The binder covers a patch of the target where a small β-sheet runs out into an extended tail, a surface that mixes basic and polar side chains with nonpolar ones. The target is a bacterial multi-ubiquitin domain-containing protein, or possibly one domain of it, and the binder is an 89-residue miniprotein.

Target sequence: MAEQRPESKDGKFTYKVNGTQFDSKSEFLTAREILEMAAKASVIPGKPDEYYLQGDKRRYKDDDKIDLQEDNIFITIPNTPTPVASRNRV

Starting binder: SNILVLSKEEAKELAEEQIEKLEKNPDPNPPAHFIIVLPGKSEEAAYDVSFYPDQKTGKPKVSIFDKDDNFVASLTGEGMAEQVVEVLQ

In silico complex, binder last:
């Protein structure tokens, strides 16, 4: 039980979804994992599968692995385009 | 089925409406999301346009991707509605 633990600084990775900060033990998370955490924290008003995850210049598919050291600020975009029912559209 | 065929003027009006909403209430949930093509262009020329608050500044921001999910532009600041129309052309 006298093992010296590794420096914990590298064992914590932060990211943001819609302005809310989260912590991860892993450098890599899938977009699905991030969406699930955001839904669990009530950061998004719907289910994770109703949104896709968008970084600075990239959209992620659910199974894409994201390196949190490269991209760690995200917004959630609804999969379904916004209705324009107040306009006469096709 | 959810592709909007908008004239340049209609696209500008849509962008202005969304930008004004974000100026009044910068709420990231849900972001406004539209798939837009100008008249006379094929559906493959459609753009995926999203309006939301800039996560660093809180000001209105527009992200534009093409039909293949390639990044096209990120727009913010004065004149952004006109810049959206310029990208769609």
């Amino acid at each position: 039980m006298a093992e010296q633990r590794p420096e914990s600084k590298d064992g914590k990775f932060t990211y943001k979804v819609n302005g809310t900060q989260f912590d991860s033990k892993s450098e890599f998370l899938t977009a699905r994992e991030i969406l699930e955490m955001a839904a669990k924290a009530s950061v998004i008003p719907g289910k994770p599968d109703e949104y896709y995850l968008q970084g600075d210049k990239r959209r992620y598919k659910d199974d894409d692995k994201i390196d949190l050291q490269e991209d760690n600020i995200f917004i959630t975009i609804p999969n379904t385009p916004t209705p324009v029912a107040s306009r006469n559209r096709v | 089925s959810n592709i909007l065929v908008l004239s340049k003027e209609e696209a500008k009006e849509l962008a202005e409406e969304q930008i004004e909403k974000l100026e009044k209430n910068p709420d990231p949930n849900p972001p406004a999301h539209f798939i837009i093509v100008l008249p006379g262009k094929s559906e493959e020329a459609a753009y995926d346009v999203s309006f939301y608050p800039d996560q660093k500044t809180g000001k209105p921001k527009v992200s534009i991707f093409d039909k293949d999910d390639n990044f096209v532009a990120s727009l913010t600041g004065e004149g952004m509605a006109e810049q959206v129309v310029e990208v769609l052309q």

Every structure here is computed, and every effect comes from comparing modelled interfaces rather than from measurement. Each round is made on, and compared with, the working design, the best so far. Substitutions always refer to the binder.

## Round 1

H33R+F71Y alters a strand and a loop. Binder H33 lies against target I77 and P81 and hydrogen-bonds to the backbone of P78 and T82, while binder F71 rests on target K57. The pair is predicted to improve binding and enters the working design.

R33 keeps those hydrogen bonds, trades P81 for target Y52 and adds a bond to the target's N79 backbone. Y71 stays on K57. Arginine's reach may outweigh its closeness to the like charge of target R59, though neither substitution is tested alone.

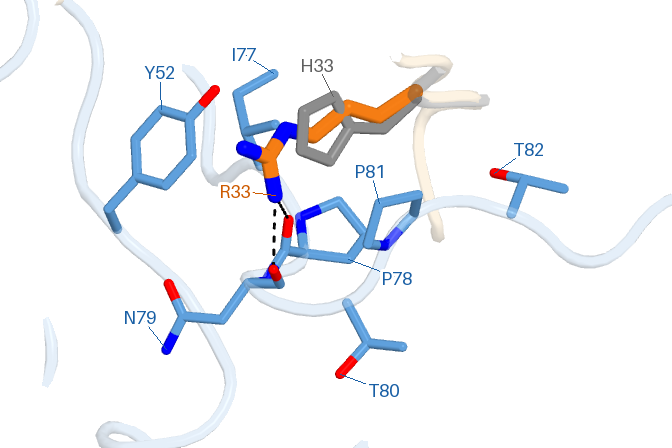
H33R beside target Y52 and I77 through T82, with the old side chain gray, the new one orange and target residues blue. Throughout, dashed lines are the polar contacts of just the one model drawn; the text follows the consensus of the predictions, so the two can differ.

## Round 2

In N2D+P30K+Y47K+M80I, binder N2 grazes target P81, P30 leans on target P78, and Y47 and M80 have no lasting partner on the target. The variant is predicted to bind more tightly, and all four are carried forward.

D2 still only grazes P81, and the other new residues make no stable contact. Elsewhere, binder K61 gains a salt bridge with target D56 while some nonpolar contacts shift, so any benefit is probably indirect.

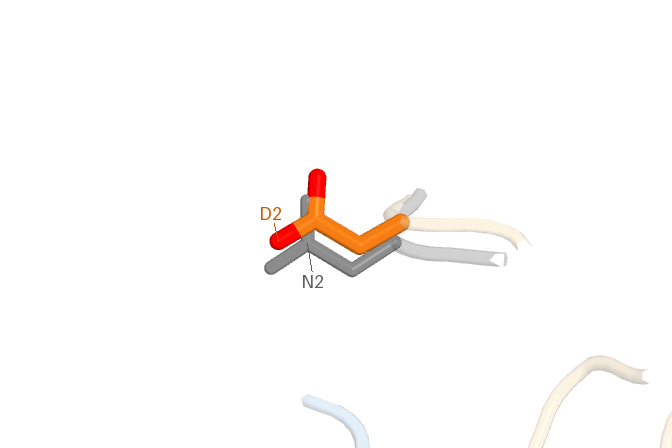
N2D, with no target residue near enough to draw.

## Round 3

P39E replaces a loop proline that has no regular contact with the target. Predicted binding improves, and E39 joins the working design.

The glutamate finds no partner either. Binder S50 now hydrogen-bonds to target Y52, and binder Y52 settles against target Q54, which loses its bond to binder S63. A freer loop or extra negative charge near a basic surface might help, but the contacts do not establish a cause.

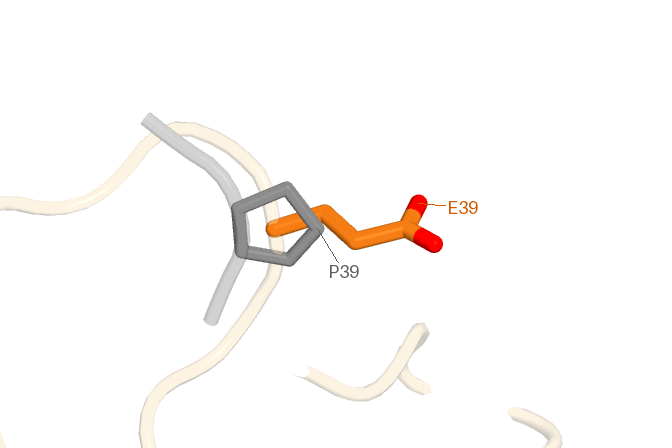
P39E, with no target residue within drawing range.

## Round 4

E17D shortens a helix residue that forms a salt bridge with target R87 in the starting design but holds no persistent contact in the working design. The change is predicted to impair binding and is dropped.

D17 also has no partner, and the contacts that binder S50 and Y52 gained in round 3 disappear. Aspartate suits helices less well than glutamate, which may matter, but no direct contact explains the result.

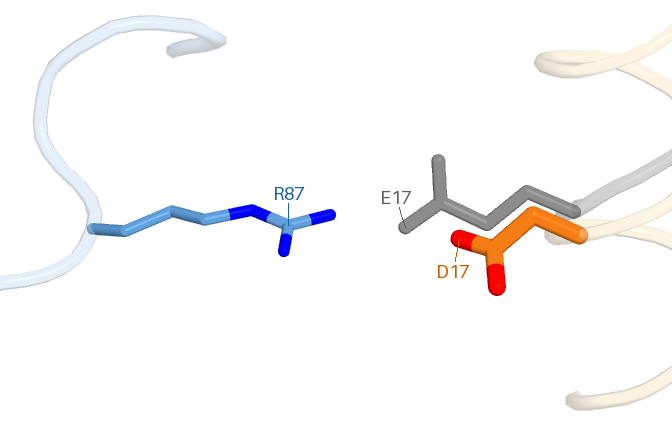
E17D near target R87.

## Round 5

F34L+D48N+P53K+K61E changes four strand positions. Binder F34 covers target T82 and V84, and D48 forms a salt bridge with target R59. Binder P53 and K61 brush target I75 and D56, respectively. This combination is predicted to bind far more weakly and is set aside.

L34 hardly reaches its partners, N48 touches R59 without a salt bridge, and K53 and E61 lose contact. Both the smaller nonpolar surface and the lost charge pair are plausible costs.

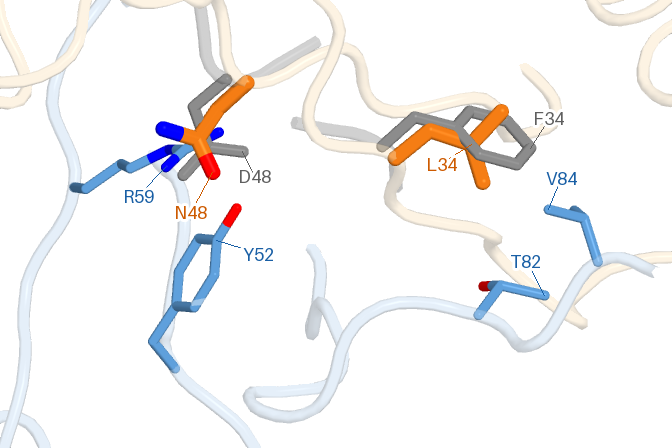
F34L and D48N with target Y52, R59, T82 and V84.

## Round 6

L14I+P53I+F65Y+S74I includes binder F65, whose ring spans target Q54, K57, R58 and R59. Binder L14 has no consistent partner, while P53 and S74 skim target I75 and D56. Binding is predicted to weaken, so none is kept.

Y65 hydrogen-bonds to the R59 backbone but gives up the rest of that stretch. I74 takes over K57 from binder Y71, and I14 and I53 add little. The new polar bond may be a poor exchange for broad ring contact.

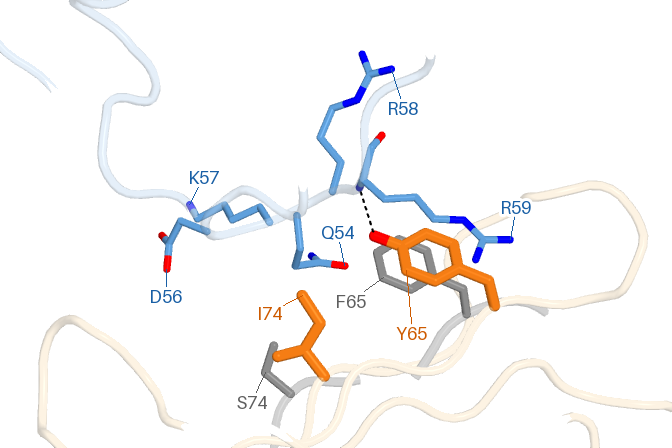
F65Y and S74I with target Q54 and D56 through R59.

## Round 7

F34V takes away the strand's aromatic ring that lies over target T82 and V84. The result is predicted to bind more weakly, and F34 stays.

Valine makes only glancing contact with both residues, as leucine does in round 5. Although valine favors strands, it seems too small to cover this part of the target's tail.

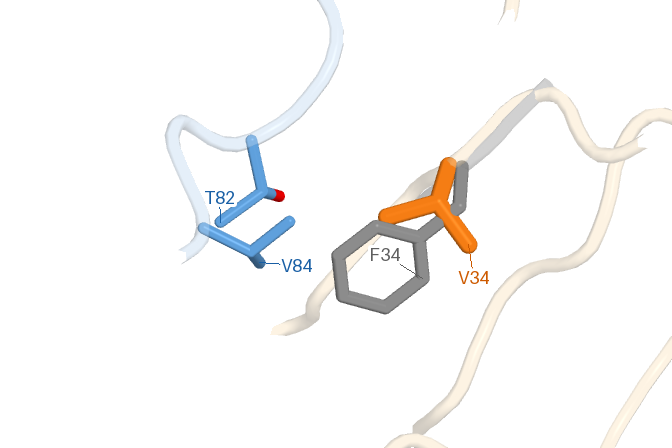
F34V with target T82 and V84.

## Round 8

I35V+Y52K affects binder I35, which sits against target P81, and binder Y52, which lies across target Q54 and I75. Together they are predicted to impair binding severely and are discarded.

V35 scarcely meets P81, and K52 keeps I75 but loses Q54. Both substitutions remove nonpolar surface, and the lysine also brings positive charge toward a basic face. Their shares of the loss cannot be separated.

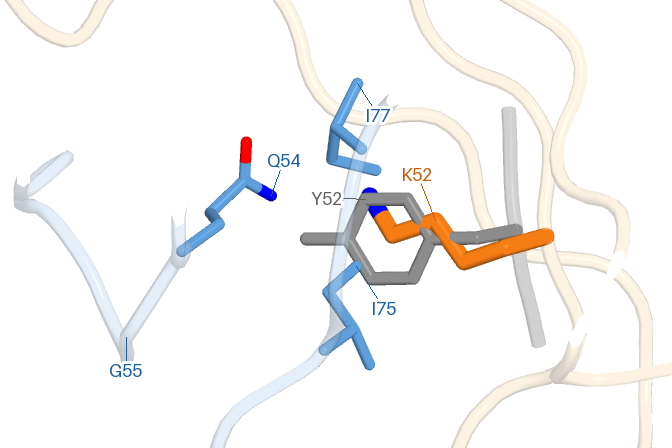
Y52K with target Q54, G55, I75 and I77.

## Round 9

L4D puts a charge in the first strand, where leucine contacts target V84. Weaker binding is predicted, and the leucine is retained.

D4 actually touches more of the tail, meeting target P83 and V84 and hydrogen-bonding to the V84 backbone. However, binder R33 loses a backbone bond to target T82. Stripping water from a carboxylate beside nonpolar residues probably costs more than the new contacts return.

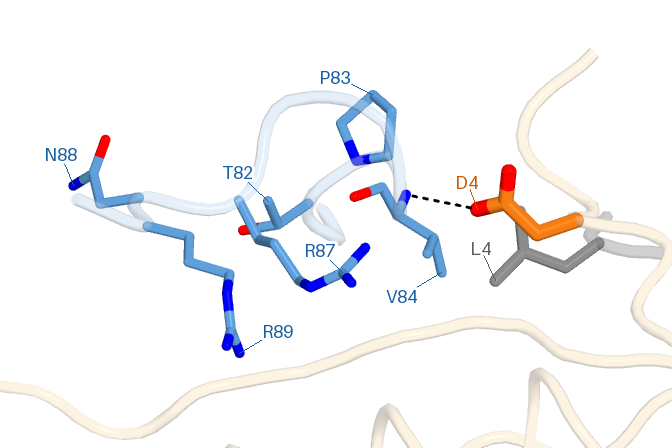
L4D with target T82 through V84 and R87 through R89.

## Round 10

In V5L+R33K+K56F+F65L, binder V5 brushes target N88 and K56 rests on target I73. Binder R33 bonds to the target backbone at P78, N79 and T82, and F65 spans target Q54 and K57 through R59. The set is predicted to bind much more weakly and is not adopted.

L5 reaches target V90 and F56 adds target D56, but K33 loses the P78 bond and L65 holds only R59. Lysine's fewer hydrogen-bond donors and the missing ring at 65 may outweigh the gains.

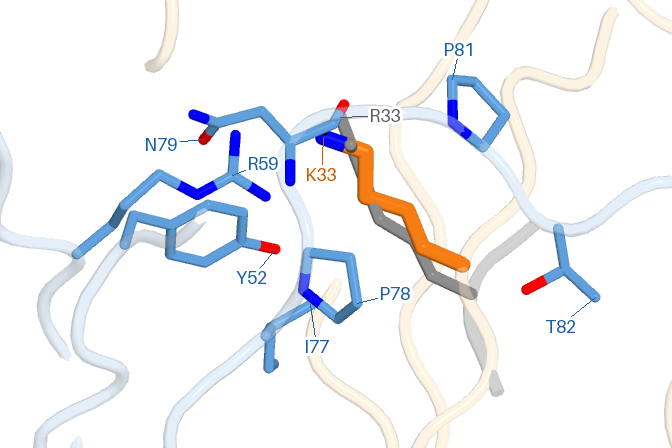
R33K with target Y52, R59, I77 through N79, P81 and T82.

## Round 11

D48E lengthens by one methylene the strand residue that lies against target R59 and pairs with its charge. Predicted binding falls sharply, so D48 remains.

E48 keeps the salt bridge but no longer nestles against R59. It hydrogen-bonds to target Y52, which loses its bond to binder S50. With the charge unchanged, the likely problem is geometry, since the longer side chain rearranges this polar cluster.

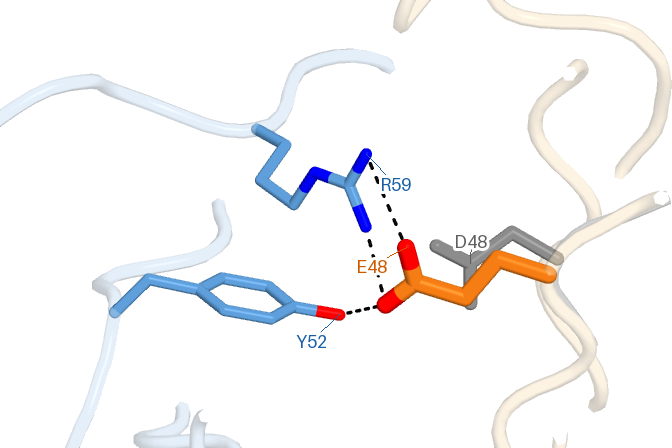
D48E with target Y52 and R59.

## Round 12

A32V enlarges a strand residue that only just touches target T82. The substitution is predicted to impair binding greatly and is left out.

V32 gains no contact, while nearby binder N29 loses its hydrogen bond to target N18. A branched side chain may crowd the start of this strand and shift the preceding loop, though the contacts account poorly for so large a loss.

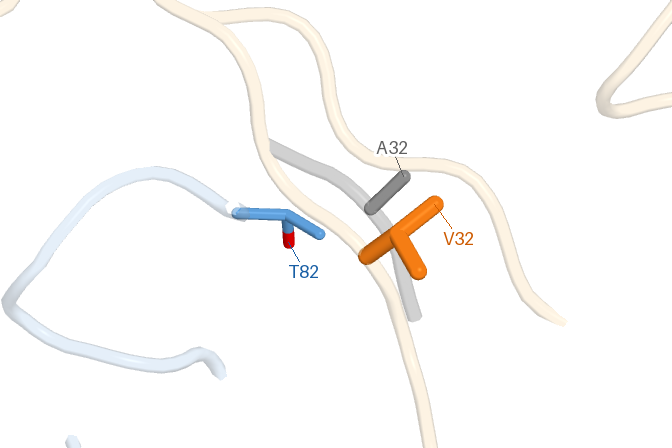
A32V beside target T82.

## Round 13

R33Y+Y71F exchanges the arginine that bonds to the target backbone at P78 and N79, and the tyrosine resting on target K57. This design is predicted to bind more weakly and is not carried forward.

F71 keeps K57. Y33 lies along target I77 and N79 through P81 and preserves the backbone pairing with T82, but loses the bonds to P78 and N79. Those bonds may be worth more than added surface, although the lost hydroxyl at 71 could contribute.

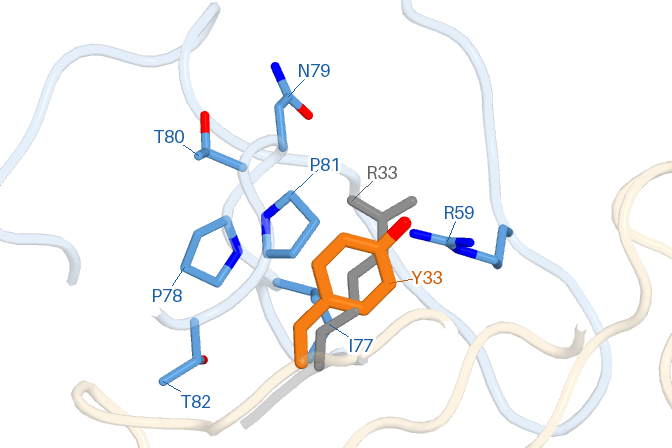
R33Y with target R59 and I77 through T82.

## Round 14

I35D replaces the isoleucine against target P81 with a short acidic side chain. Much weaker binding is predicted, and I35 is kept.

Like valine in round 8, D35 makes only slight contact with P81. The proline ring offers nothing to compensate a charge, and aspartate is a poor strand former, so both packing and local structure probably suffer.

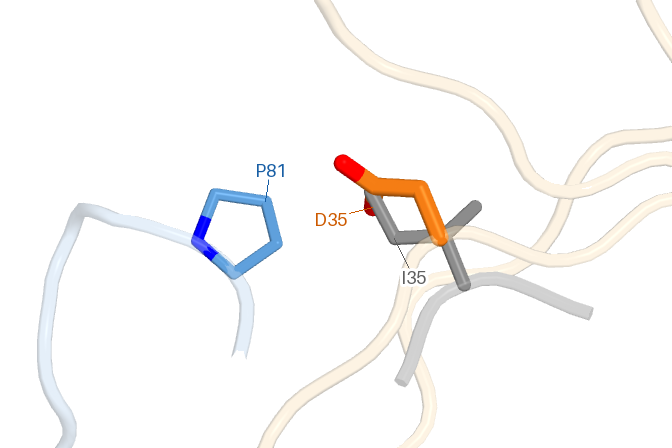
I35D beside target P81.

## Round 15

L4M+R33L+I35M+Y71K changes the binder residues that meet target V84, the I77 to N79 stretch, P81 and K57, respectively. The four together are predicted to impair binding heavily, and all are dropped.

Both methionines keep their partners. L33 touches I77 and P81 but has no side-chain donor for P78 or N79, and K71 leaves K57 for the backbone of target D56. Lost hydrogen bonds at 33 and like charges around K57 are the likelier causes.

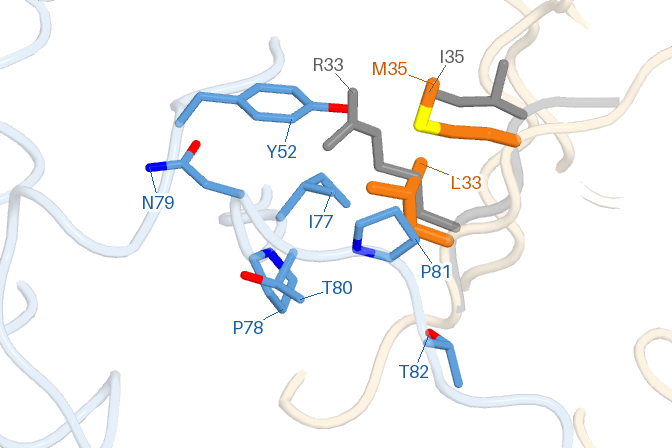
R33L and I35M with target Y52 and I77 through T82.

## Round 16

F34Y+D48E+F65Y+Y71L alters binder F34 over target T82 and V84, D48 at target R59, F65 along target Q54 and K57 through R59, and Y71 on target K57. The variant is predicted to bind far more weakly and goes no further.

Y34 loses V84, and L71 hardly meets K57. Y65 hydrogen-bonds to Q54 and the R59 backbone but again leaves K57 and R58. E48 keeps the salt bridge, yet D48E is very costly alone in round 11 and could explain much of this outcome.

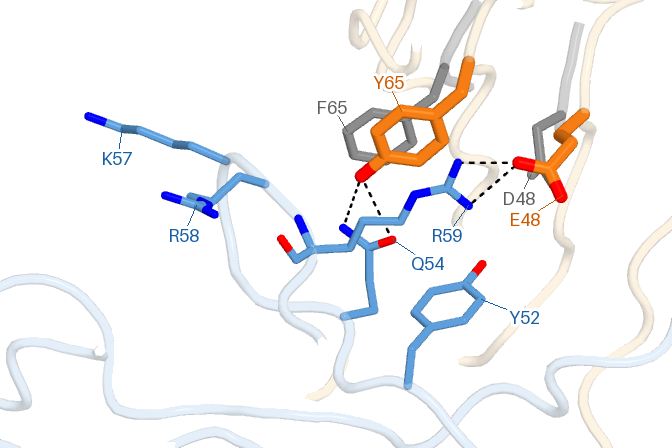
F65Y and D48E with target Y52, Q54 and K57 through R59.

## Round 17

L6K+Q55R involves binder L6, which makes no sustained target contact, and the loop residue Q55, which touches target I73 and hydrogen-bonds to the target's G19 backbone. A large loss of binding is predicted, so the working design is unchanged.

K6 finds no partner. R55 swaps G19 and I73 for target N18 and I75. The displaced loop contact, added positive charge or disturbed packing within the binder could each contribute.

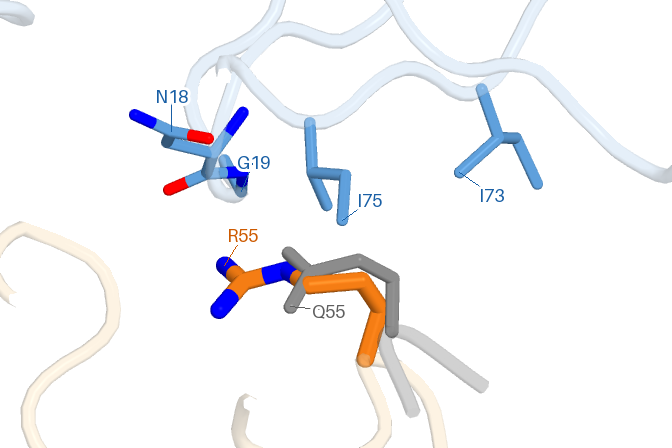
Q55R with target N18, G19, I73 and I75.

## Round 18

D2N+R33H restores two starting residues. Binder D2 now grazes target V90, and R33 contacts target Y52 and I77 while bonding to the backbone at P78, N79 and T82. The reversal is predicted to impair binding and is not retained.

N2 and H33 both touch target P81, but histidine loses Y52 and the N79 bond. This mirrors round 1 and supports arginine at 33, again without isolating it.

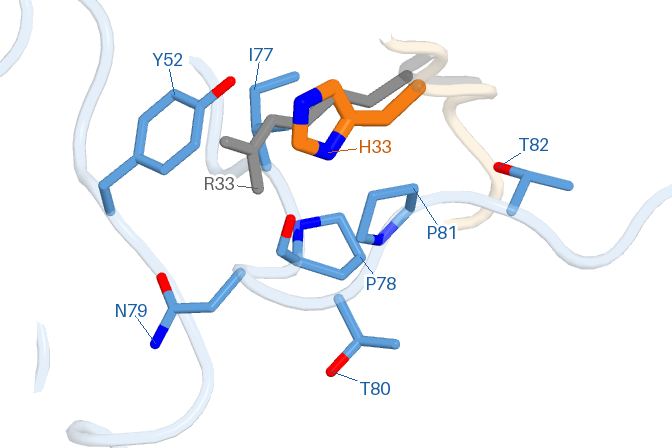
R33H with target Y52 and I77 through T82.

## Round 19

Q55T shortens the loop residue that reaches target I73 and the G19 backbone. The design is predicted to bind more weakly, and glutamine stays.

T55 touches target N18 instead. Since both the longer arginine and the shorter threonine lose G19 and I73, glutamine's length and amide group appear to fit this site.

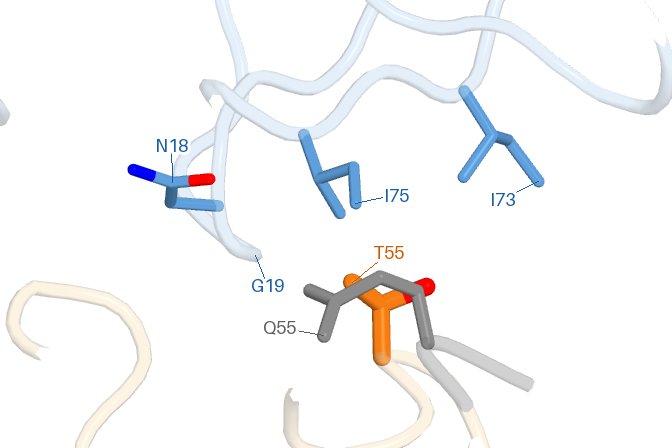
Q55T with target N18, G19, I73 and I75.

## What the target asks of a binder

The best design is the working design from round 3, carrying N2D+P30K+H33R+P39E+Y47K+F71Y+M80I. It is predicted to bind far more tightly than the starting binder, and its modelled interface is a confident one.

Final binder: SDILVLSKEEAKELAEEQIEKLEKNPDPNKPARFIIVLEGKSEEAAKDVSFYPDQKTGKPKVSIFDKDDNYVASLTGEGIAEQVVEVLQ

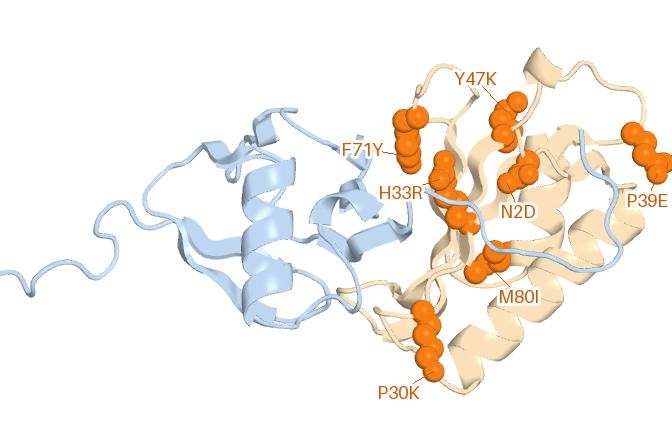
The final complex, with the target pale blue, the binder pale orange and side chains that differ from the start as orange spheres.

Along the target's tail, the predictions favor a binder strand that pairs with the T82 backbone. It should carry a small alanine at 32, phenylalanine at 34 over target T82 and V84, and isoleucine at 35 against target P81, with leucine at 4 also meeting V84. Arginine at 33, bonding to the target backbone at P78 and N79, looks best, though it is only tested alongside other substitutions.

On the target's sheet and adjoining loops, they favor aspartate at binder position 48 for target R59, aided by binder D69, and glutamine at 55 for target G19 and I73. Aromatic rings at binder positions 52, 65 and 71 cover target Q54, I75 and K57 through R59, again on evidence from combined changes. Away from direct contact, glutamate is preferred at 17 and 39.

The predictions argue against charges facing target P81 or V84, a smaller side chain at 34, added bulk at 32 and a longer acid at 48. They also caution against trading broad nonpolar contact for a new hydrogen bond.